Target, large ribosomal subunit protein bL21c from Rhodymeniophycidae: MTYAVLDVSGTQIIVESGKFYDVNHLNANPGDIVHLNRVLFLKGDDNYLVGKPCINSVHVKAIILKHFNNNKVTVFKFKRKKNSRLKKGHRQKLTRIFIQDIIS

Starting binder, a nanobody: EVQLLESGGGEVQPGGSLRLSCAASGFDFGGFANSWYRQAPGKQREWVSTIDDDGSTKYAESVKGRFTISRDNAKNTLYLQMSSLRAEDTAVYYCATSPSYDDDYGDISRVQYWGQGTLVTVKP

Folding the sequences together gives this model.
């Protein structure tokens, strides 16, 4: 089983070819093919590569599927004096990407 | 590798029913919009129906009420249940996978992966 650890839009994710993931917004259009070069770690069946901080010989080919906003679920605590529901407008801009190939 | 493989086509009488299947392999197709298109002899390929990544469905006016699109993400399979078939439904039916749609249903240029097609023939 092959997987890679990427640094994408400020976060680290573990990806496999043929899967999709939601990441922080990327400045690209749906249908675009992007090459993600910040590969920190690559795991094969019997071997692995570790980046310093990135592995120069590996990149990930991905397709932009869509952009959307995600509202976080707010957990209410009975110990608080104020209702946290007064907190407003927390939308995270997200981009769904499909990992087409991990190229080494 | 990515593959879409349609099945379930055949010959049927007017008013009959068929269920088409499209098995996806090599990728998790549930993050995409998944569609059926069809192409009759001598005509352009036309959009039939889409199920978006969130499960919402849309249909071409010509098939609304007669066809039902569905998807089983656990089996990575798209379906089209066709009923009340008519002679004008005769076509090669294609499974298609594309990035999610906003308002642009039927934009064939957005299709990322195509199947090979399955023939549906409605004989008078």
């Amino acid at each position: 089983m092959t997987y890679a650890v990427l640094d994408v839009s400020g976060t680290q994710i573990i990806v496999e070819s043929g899967k999709f993931y939601d990441v922080n917004h990327l400045n690209a259009n749906p249908g675009d093919i992007v090459h993600l070069n910040r590969v920190l770690f690559l795991k094969g069946d019997d071997n692995y590569l570790v980046g310093k901080p990135c592995i120069n010989s590996v990149h990930v080919k991905a397709i932009i599927l869509k952009h959307f906003n995600n509202n976080k679920v707010t957990v209410f605590k009975f110990k608080r004096k104020k209702n946290s529901r007064l907190k407003k407008g927390h939308r995270q801009k997200l981009t769904r990407i499909f990992i087409q190939d991990i190229i080494s | 590798e990515v593959q879409l493989l349609e099945s379930g086509g055949g010959e049927v009488q007017p008013g009959g029913s068929l269920r088409l299947s499209c098995a996806a392999s090599g990728f998790d197709f549930g993050g995409f919009a998944n569609s059926w298109y069809r192409q009759a002899p001598g005509k352009q390929r036309e959009w039939v129906s889409t199920i978006d990544d969130d499960g919402s469905t849309k249909y071409a006016e010509s098939v609304k009420g007669r066809f039902t699109i569905s998807r089983d993400n656990a089996k990575n399979t798209l379906y089209l249940q066709m009923s009340s078939l008519r002679a004008e439904d005769t076509a090669v039916y294609y499974c298609a996978t594309s990035p999610s749609y906003d308002d642009d249903y039927g934009d064939i240029s957005r299709v990322q992966y195509w199947g090979q097609g399955t023939l549906v023939t409605v004989k008078p």

The site lies mostly on the target's β-strands, where Phe20, Ile63, Leu65 and Phe98 offer hydrophobic surface alongside the polar Lys66, Arg96 and Gln100. The nanobody's CDR1 meets the two phenylalanines and the leucine, while its Asp53 in CDR2 forms salt bridges with Lys66 and Arg96. CDR3 lies against Ile63 and Leu65, and its Tyr113 hydrogen-bonds to Gln100. Numbering is sequential along each chain, with no antibody scheme. Nothing here is measured in the lab: both the structures and the effect of each replacement are computed predictions.

The first design makes Phe32Thr in CDR1, where the phenylalanine rests on target Leu65 and Phe98. Following this replacement, the binder is predicted to bind far less tightly than the starting baseline. It can no longer be placed reliably on the target, probably because a small, polar threonine cannot cover the surface that the ring buries. Phe32 stays.

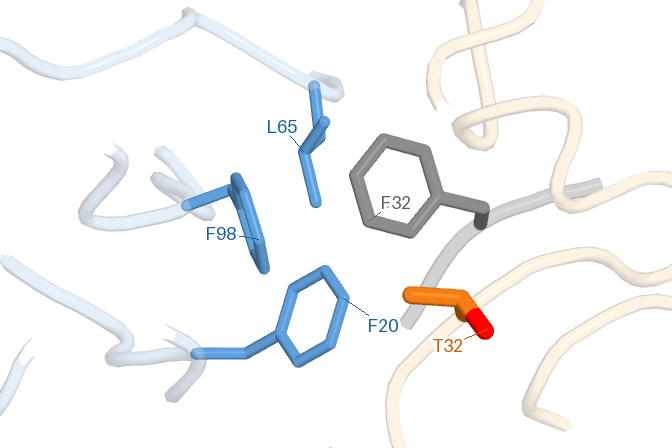
Phe32Thr, with the old side chain in gray, the new one in orange, and target Phe20, Leu65 and Phe98 in blue. Throughout, dashed lines are the polar contacts of just the one model drawn; the text follows the consensus of the predictions, so the two can differ.

The next design combines Gly31Val and Pro99Val. The binder's glycine only grazes target Phe20, Leu65 and Arg96, and its proline, in CDR3, sits on Leu65. The predicted outcome is a gain of affinity, and this becomes the baseline. Val31 packs against target Phe20 and Leu65, and Val99 against Leu65 and the target's own Gly31. The added hydrophobic burial seems to outweigh some losses: binder Phe27 leaves target Gly18, Asp28 gives up its backbone hydrogen bond to that glycine, and Asp53 sits less snugly against target Lys66.

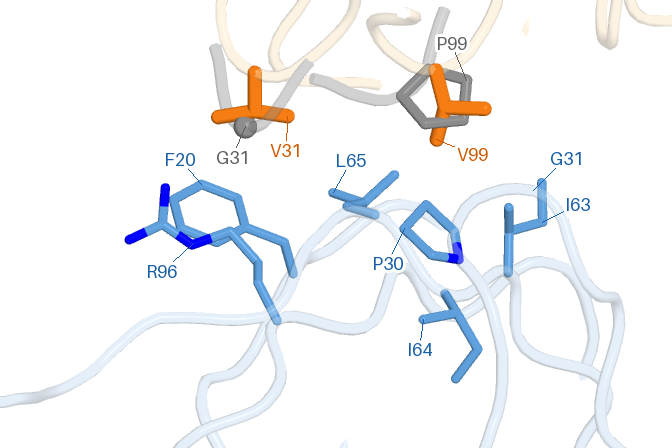
Gly31Val and Pro99Val among target Phe20, Pro30, Gly31, Leu65 and Arg96.

Phe27Tyr and Val99Glu change a ring that lies on target Phe98 and the valine that touches target Gly31 and Leu65. With this pair, predicted binding weakens sharply, and neither is kept. No dependable pose emerges. A carboxylate in a nonpolar spot is a plausible cause, but the tyrosine's hydroxyl could contribute too.

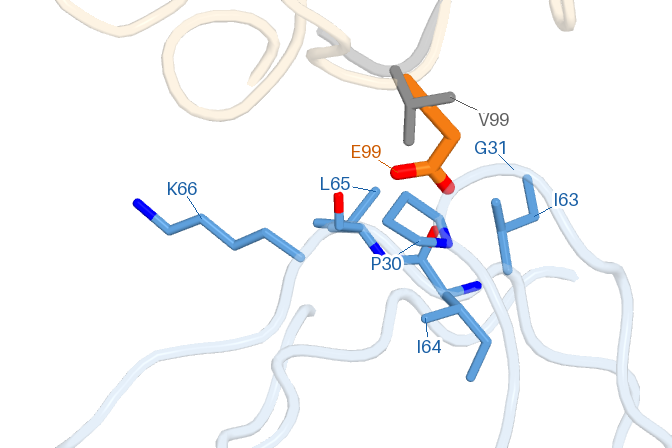
Val99Glu, laid onto the earlier design's pose, near target Pro30, Gly31, Leu65 and Lys66.

Val99Pro puts the original residue back in place of that same valine, leaving Val31 alone. Following this replacement, the binder is expected to bind far less tightly, so the baseline stands. Its position on the target becomes uncertain. Val99 evidently matters in this background, perhaps because proline restricts the loop's backbone and presents a different shape to target Leu65.

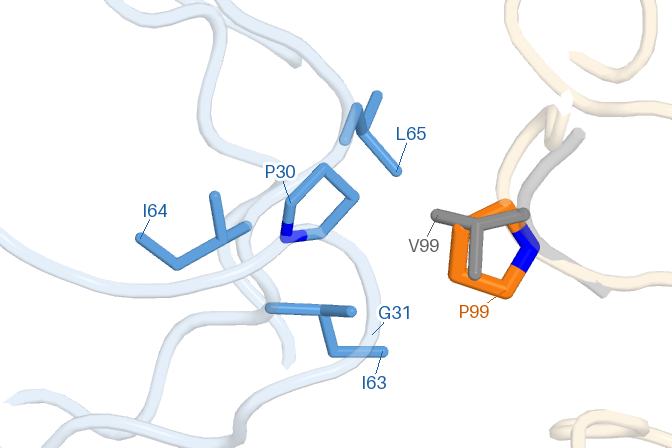
Val99Pro beside target Pro30, Gly31, Ile63, Ile64 and Leu65.

Gly30Tyr replaces a CDR1 glycine that has no lasting contact with the target. The prediction is a gain of affinity, and Tyr30 joins the baseline. The ring only brushes target Phe20. It may shelter the edge of the hydrophobic patch, or losing the glycine may steady the loop; so light a contact cannot settle which.

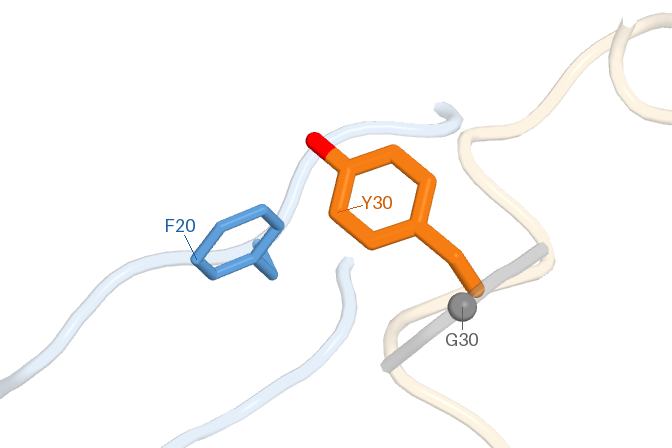
Gly30Tyr next to target Phe20.

Asp28Pro comes together with Asp102Tyr. The binder's Asp28 lightly touches target Gly18 and Phe20, while Asp102 in CDR3 has no regular partner. With these replacements, modelled binding weakens, and the pair is set aside. Pro28 settles against target Phe20 and Tyr102 stays clear. Proline might strain CDR1 by more than its contact repays, though this design cannot separate the two changes.

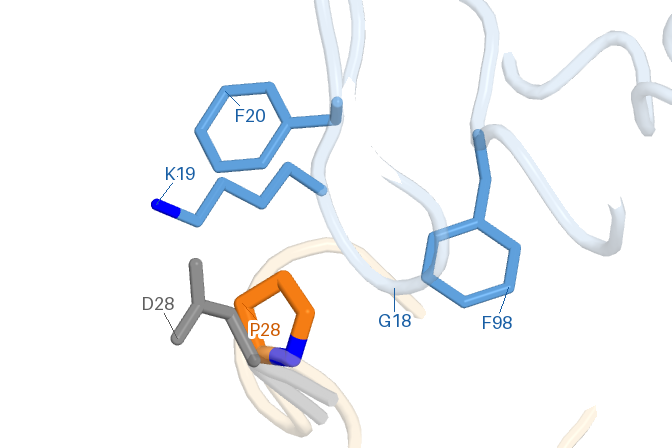
Asp28Pro with target Gly18, Lys19, Phe20 and Phe98.

Gln112Val alters a CDR3 residue that leans on target Ile63. Following it, the binder is predicted to bind about as tightly as the baseline, which keeps its glutamine. Valine leans on the same isoleucine, suggesting that a more hydrophobic side chain has little to add here.

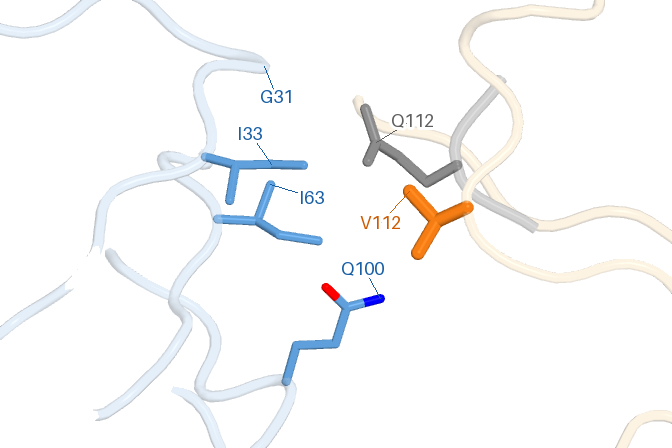
Gln112Val near target Gly31, Ile33, Ile63 and Gln100.

Another design pairs Asp102Tyr with Gly106Glu, at two CDR3 positions that make no consistent contact with the target. The computed outcome is a gain of affinity, and both are carried forward. Neither new side chain finds a steady partner, and binder Gln112 eases away from target Ile63. The contacts do not explain the gain, and neither replacement can take the credit alone.

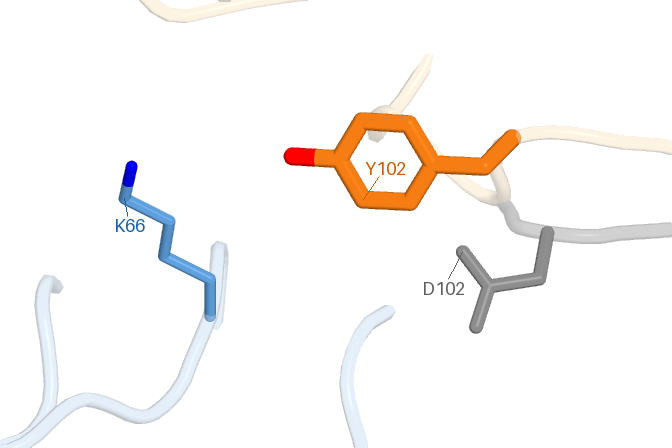
Asp102Tyr with target Lys66.

Val99Ala and Tyr101Ala shorten two CDR3 side chains. In this baseline the valine covers target Pro30, Gly31 and Leu65, and the tyrosine skims the first two. With both alanines, predicted binding weakens, and the design is dropped. Ala99 reaches only Leu65 and Ala101 loses touch, although binder Gln112 returns to target Ile63. Uncovering the target's Pro30 and Gly31 is the likely cost, and either replacement could be responsible.

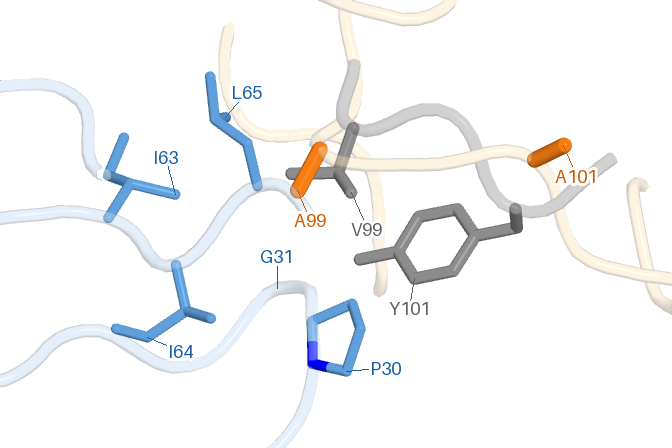
Val99Ala and Tyr101Ala facing target Pro30, Gly31, Ile63 and Leu65.

Phe27Leu and Ser98Arg replace the ring on target Phe98 and a CDR3 serine with no stable contact. Following these replacements, the binder is expected to bind less tightly, and neither is adopted. Leu27 still meets Phe98, while Arg98 finds no partner. Binder Tyr101 and Tyr102 close onto target Pro30, with Tyr102 hydrogen-bonding to its backbone, but Asp53 loses its salt bridge to target Lys66. That loss, or the missing ring, may outweigh the new contacts.

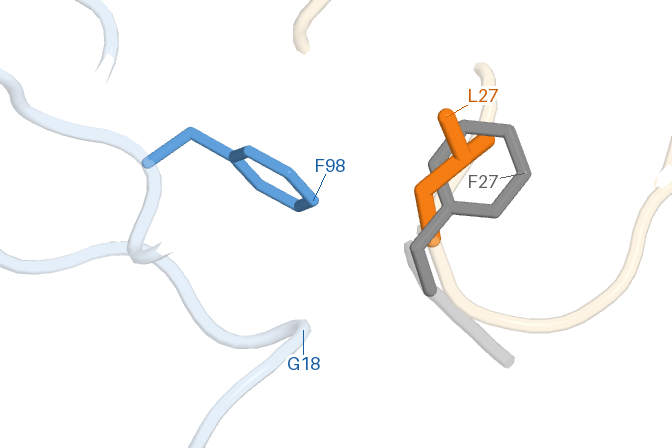
Phe27Leu beside target Gly18 and Phe98.

Val31Gly and Val99Pro restore two starting residues together. Val31 lies on target Phe20 and Leu65, and Val99 on target Pro30, Gly31 and Leu65. The predicted outcome is a large loss of affinity, so the valines stay. The glycine scarcely reaches target Phe20, Leu65 and Arg96, and the proline keeps target Gly31 and Leu65 but not Pro30. Binder Asp28 regains its backbone hydrogen bond to target Gly18, pairs with Lys19 and packs against Phe20, apparently too little to replace the hydrophobic cover.

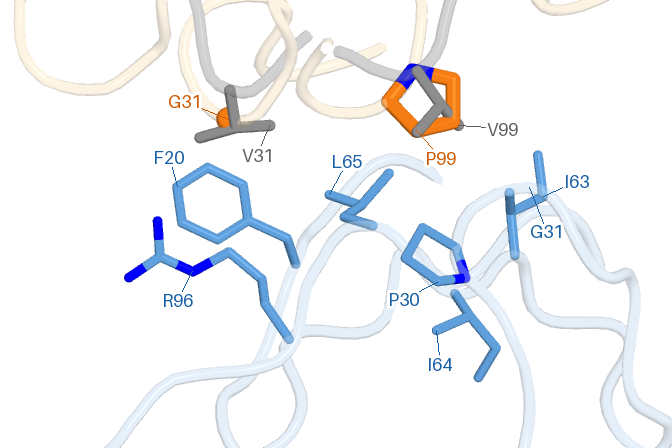
Val31Gly and Val99Pro among target Phe20, Pro30, Gly31, Leu65 and Arg96.

Phe27Leu is next combined with Gln112Val. The phenylalanine rests on target Phe98, and the glutamine now just grazes target Ile63. With this pair, computed binding weakens, and the baseline is unchanged. Leu27 keeps the Phe98 contact and Val112 packs against Ile63. Since Gln112Val made little difference in an earlier background, suspicion falls on the leucine.

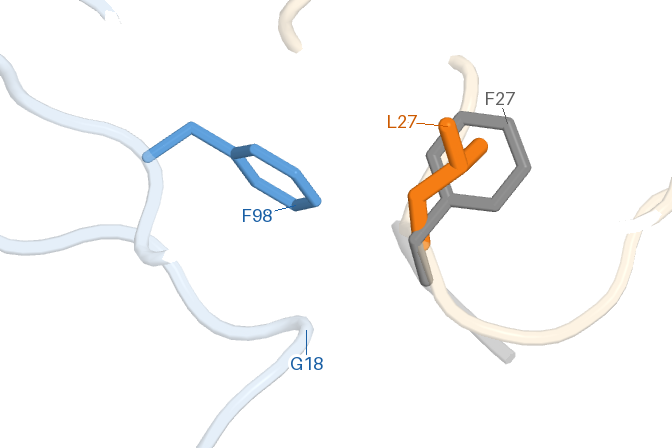
Phe27Leu with target Gly18 and Phe98.

Asp28Pro is then made alone, replacing the aspartate that skims target Gly18 and Phe20. Following this replacement, the binder is predicted to bind far less tightly, and Asp28 is retained. There is no trustworthy pose to inspect. Both designs with Pro28 fare badly, which would fit a CDR1 that needs a backbone conformation or amide hydrogen that proline cannot supply.

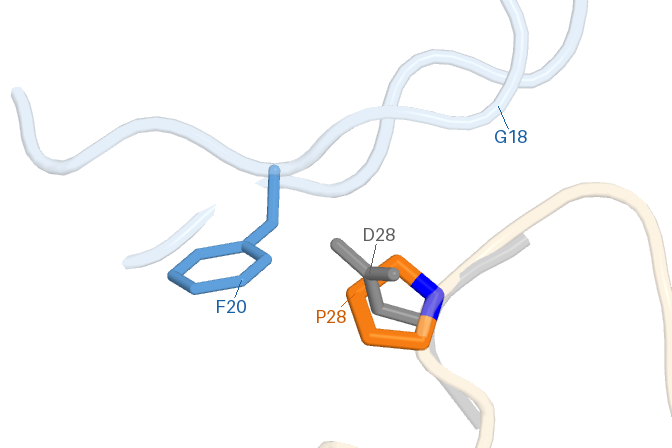
Asp28Pro, laid onto the earlier design's pose, by target Gly18 and Phe20.

Phe27Leu by itself changes only the ring lying against target Phe98. The prediction is a loss of affinity, so Phe27 remains. Leucine touches the same residue, but a broad aromatic face probably fits it better. This may account for at least part of the loss in both paired designs containing Leu27.

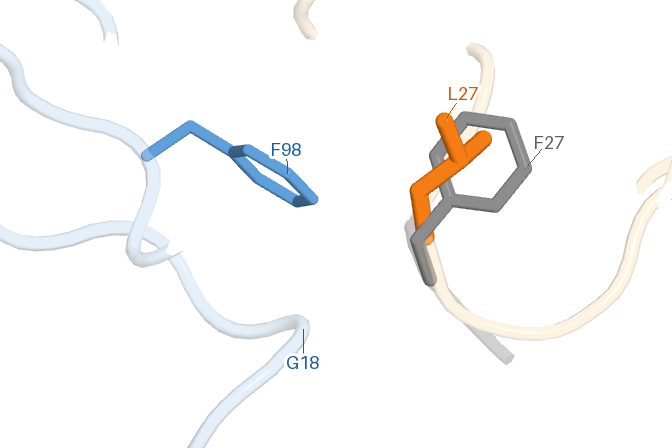
Phe27Leu near target Gly18 and Phe98.

Ile108Leu moves a methyl branch on a CDR3 residue with no persistent target contact. With it, predicted binding weakens, and the isoleucine stays. Leu108 is also out of contact, while binder Asp28 gains packing with target Phe20 and Tyr102 a hydrogen bond to the backbone of target Pro30. These gains do not explain the loss, which might arise within the loop itself.

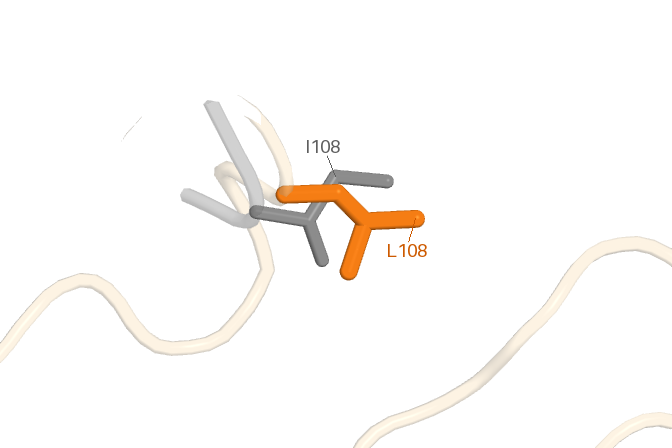
Ile108Leu, with no target residue close enough to be drawn.

Val31Gly alone removes the side chain that spans target Phe20 and Leu65. Following this replacement, the binder is expected to bind far less tightly, and Val31 is kept. Glycine makes only glancing contact with the pair, and binder Asp28 again engages target Gly18, Lys19 and Phe20. Val31 therefore matters in its own right, most likely by filling the space between two hydrophobic side chains.

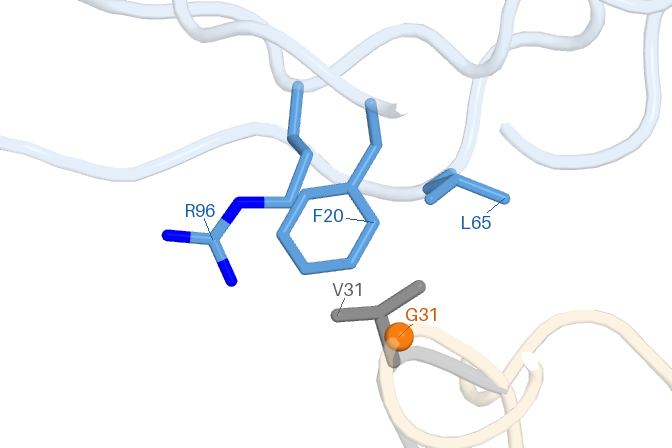
Val31Gly with target Phe20, Leu65 and Arg96.

The best design carries Gly30Tyr, Gly31Val, Pro99Val, Asp102Tyr and Gly106Glu. It is predicted to bind far more tightly than the start, with moderate confidence in the modelled interface.

Its sequence: EVQLLESGGGEVQPGGSLRLSCAASGFDFYVFANSWYRQAPGKQREWVSTIDDDGSTKYAESVKGRFTISRDNAKNTLYLQMSSLRAEDTAVYYCATSVSYYDDYEDISRVQYWGQGTLVTVKP

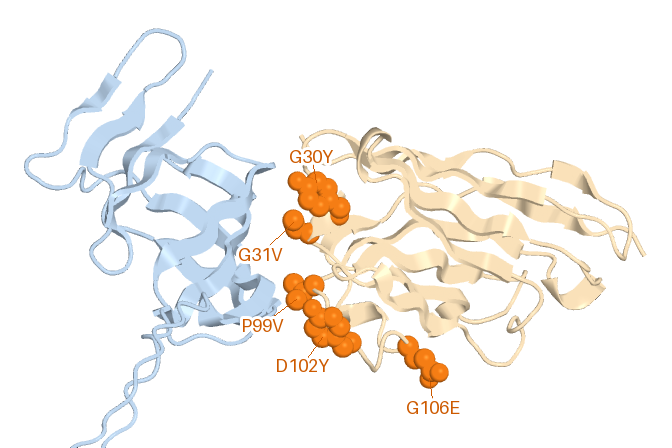
The whole final complex, with the target in pale blue, the binder in pale orange, and side chains that differ from the start as orange spheres.

Against this target, the predictions favor close hydrophobic cover of Leu65 and its neighbours. On the binder, that means valine at 31 for target Phe20 and Leu65, valine at 99 for target Pro30, Gly31 and Leu65, and phenylalanines at 27 and 32 around target Phe98. Binder Asp53 and Tyr113 add polar links to target Lys66 and Gln100, though neither is varied here. The predictions also favor Tyr30, Ile108 and the pair of Tyr102 and Glu106, for reasons the contacts leave open, while position 112 tolerates valine when changed alone. They disfavor proline at 28 or 99, glycine at 31, threonine at 32 and leucine at 27. Glutamate and alanine at 99 look unpromising too, although each is seen only alongside another replacement. Extra polar contacts from binder Asp28 are not predicted to make up for uncovering the hydrophobic patch.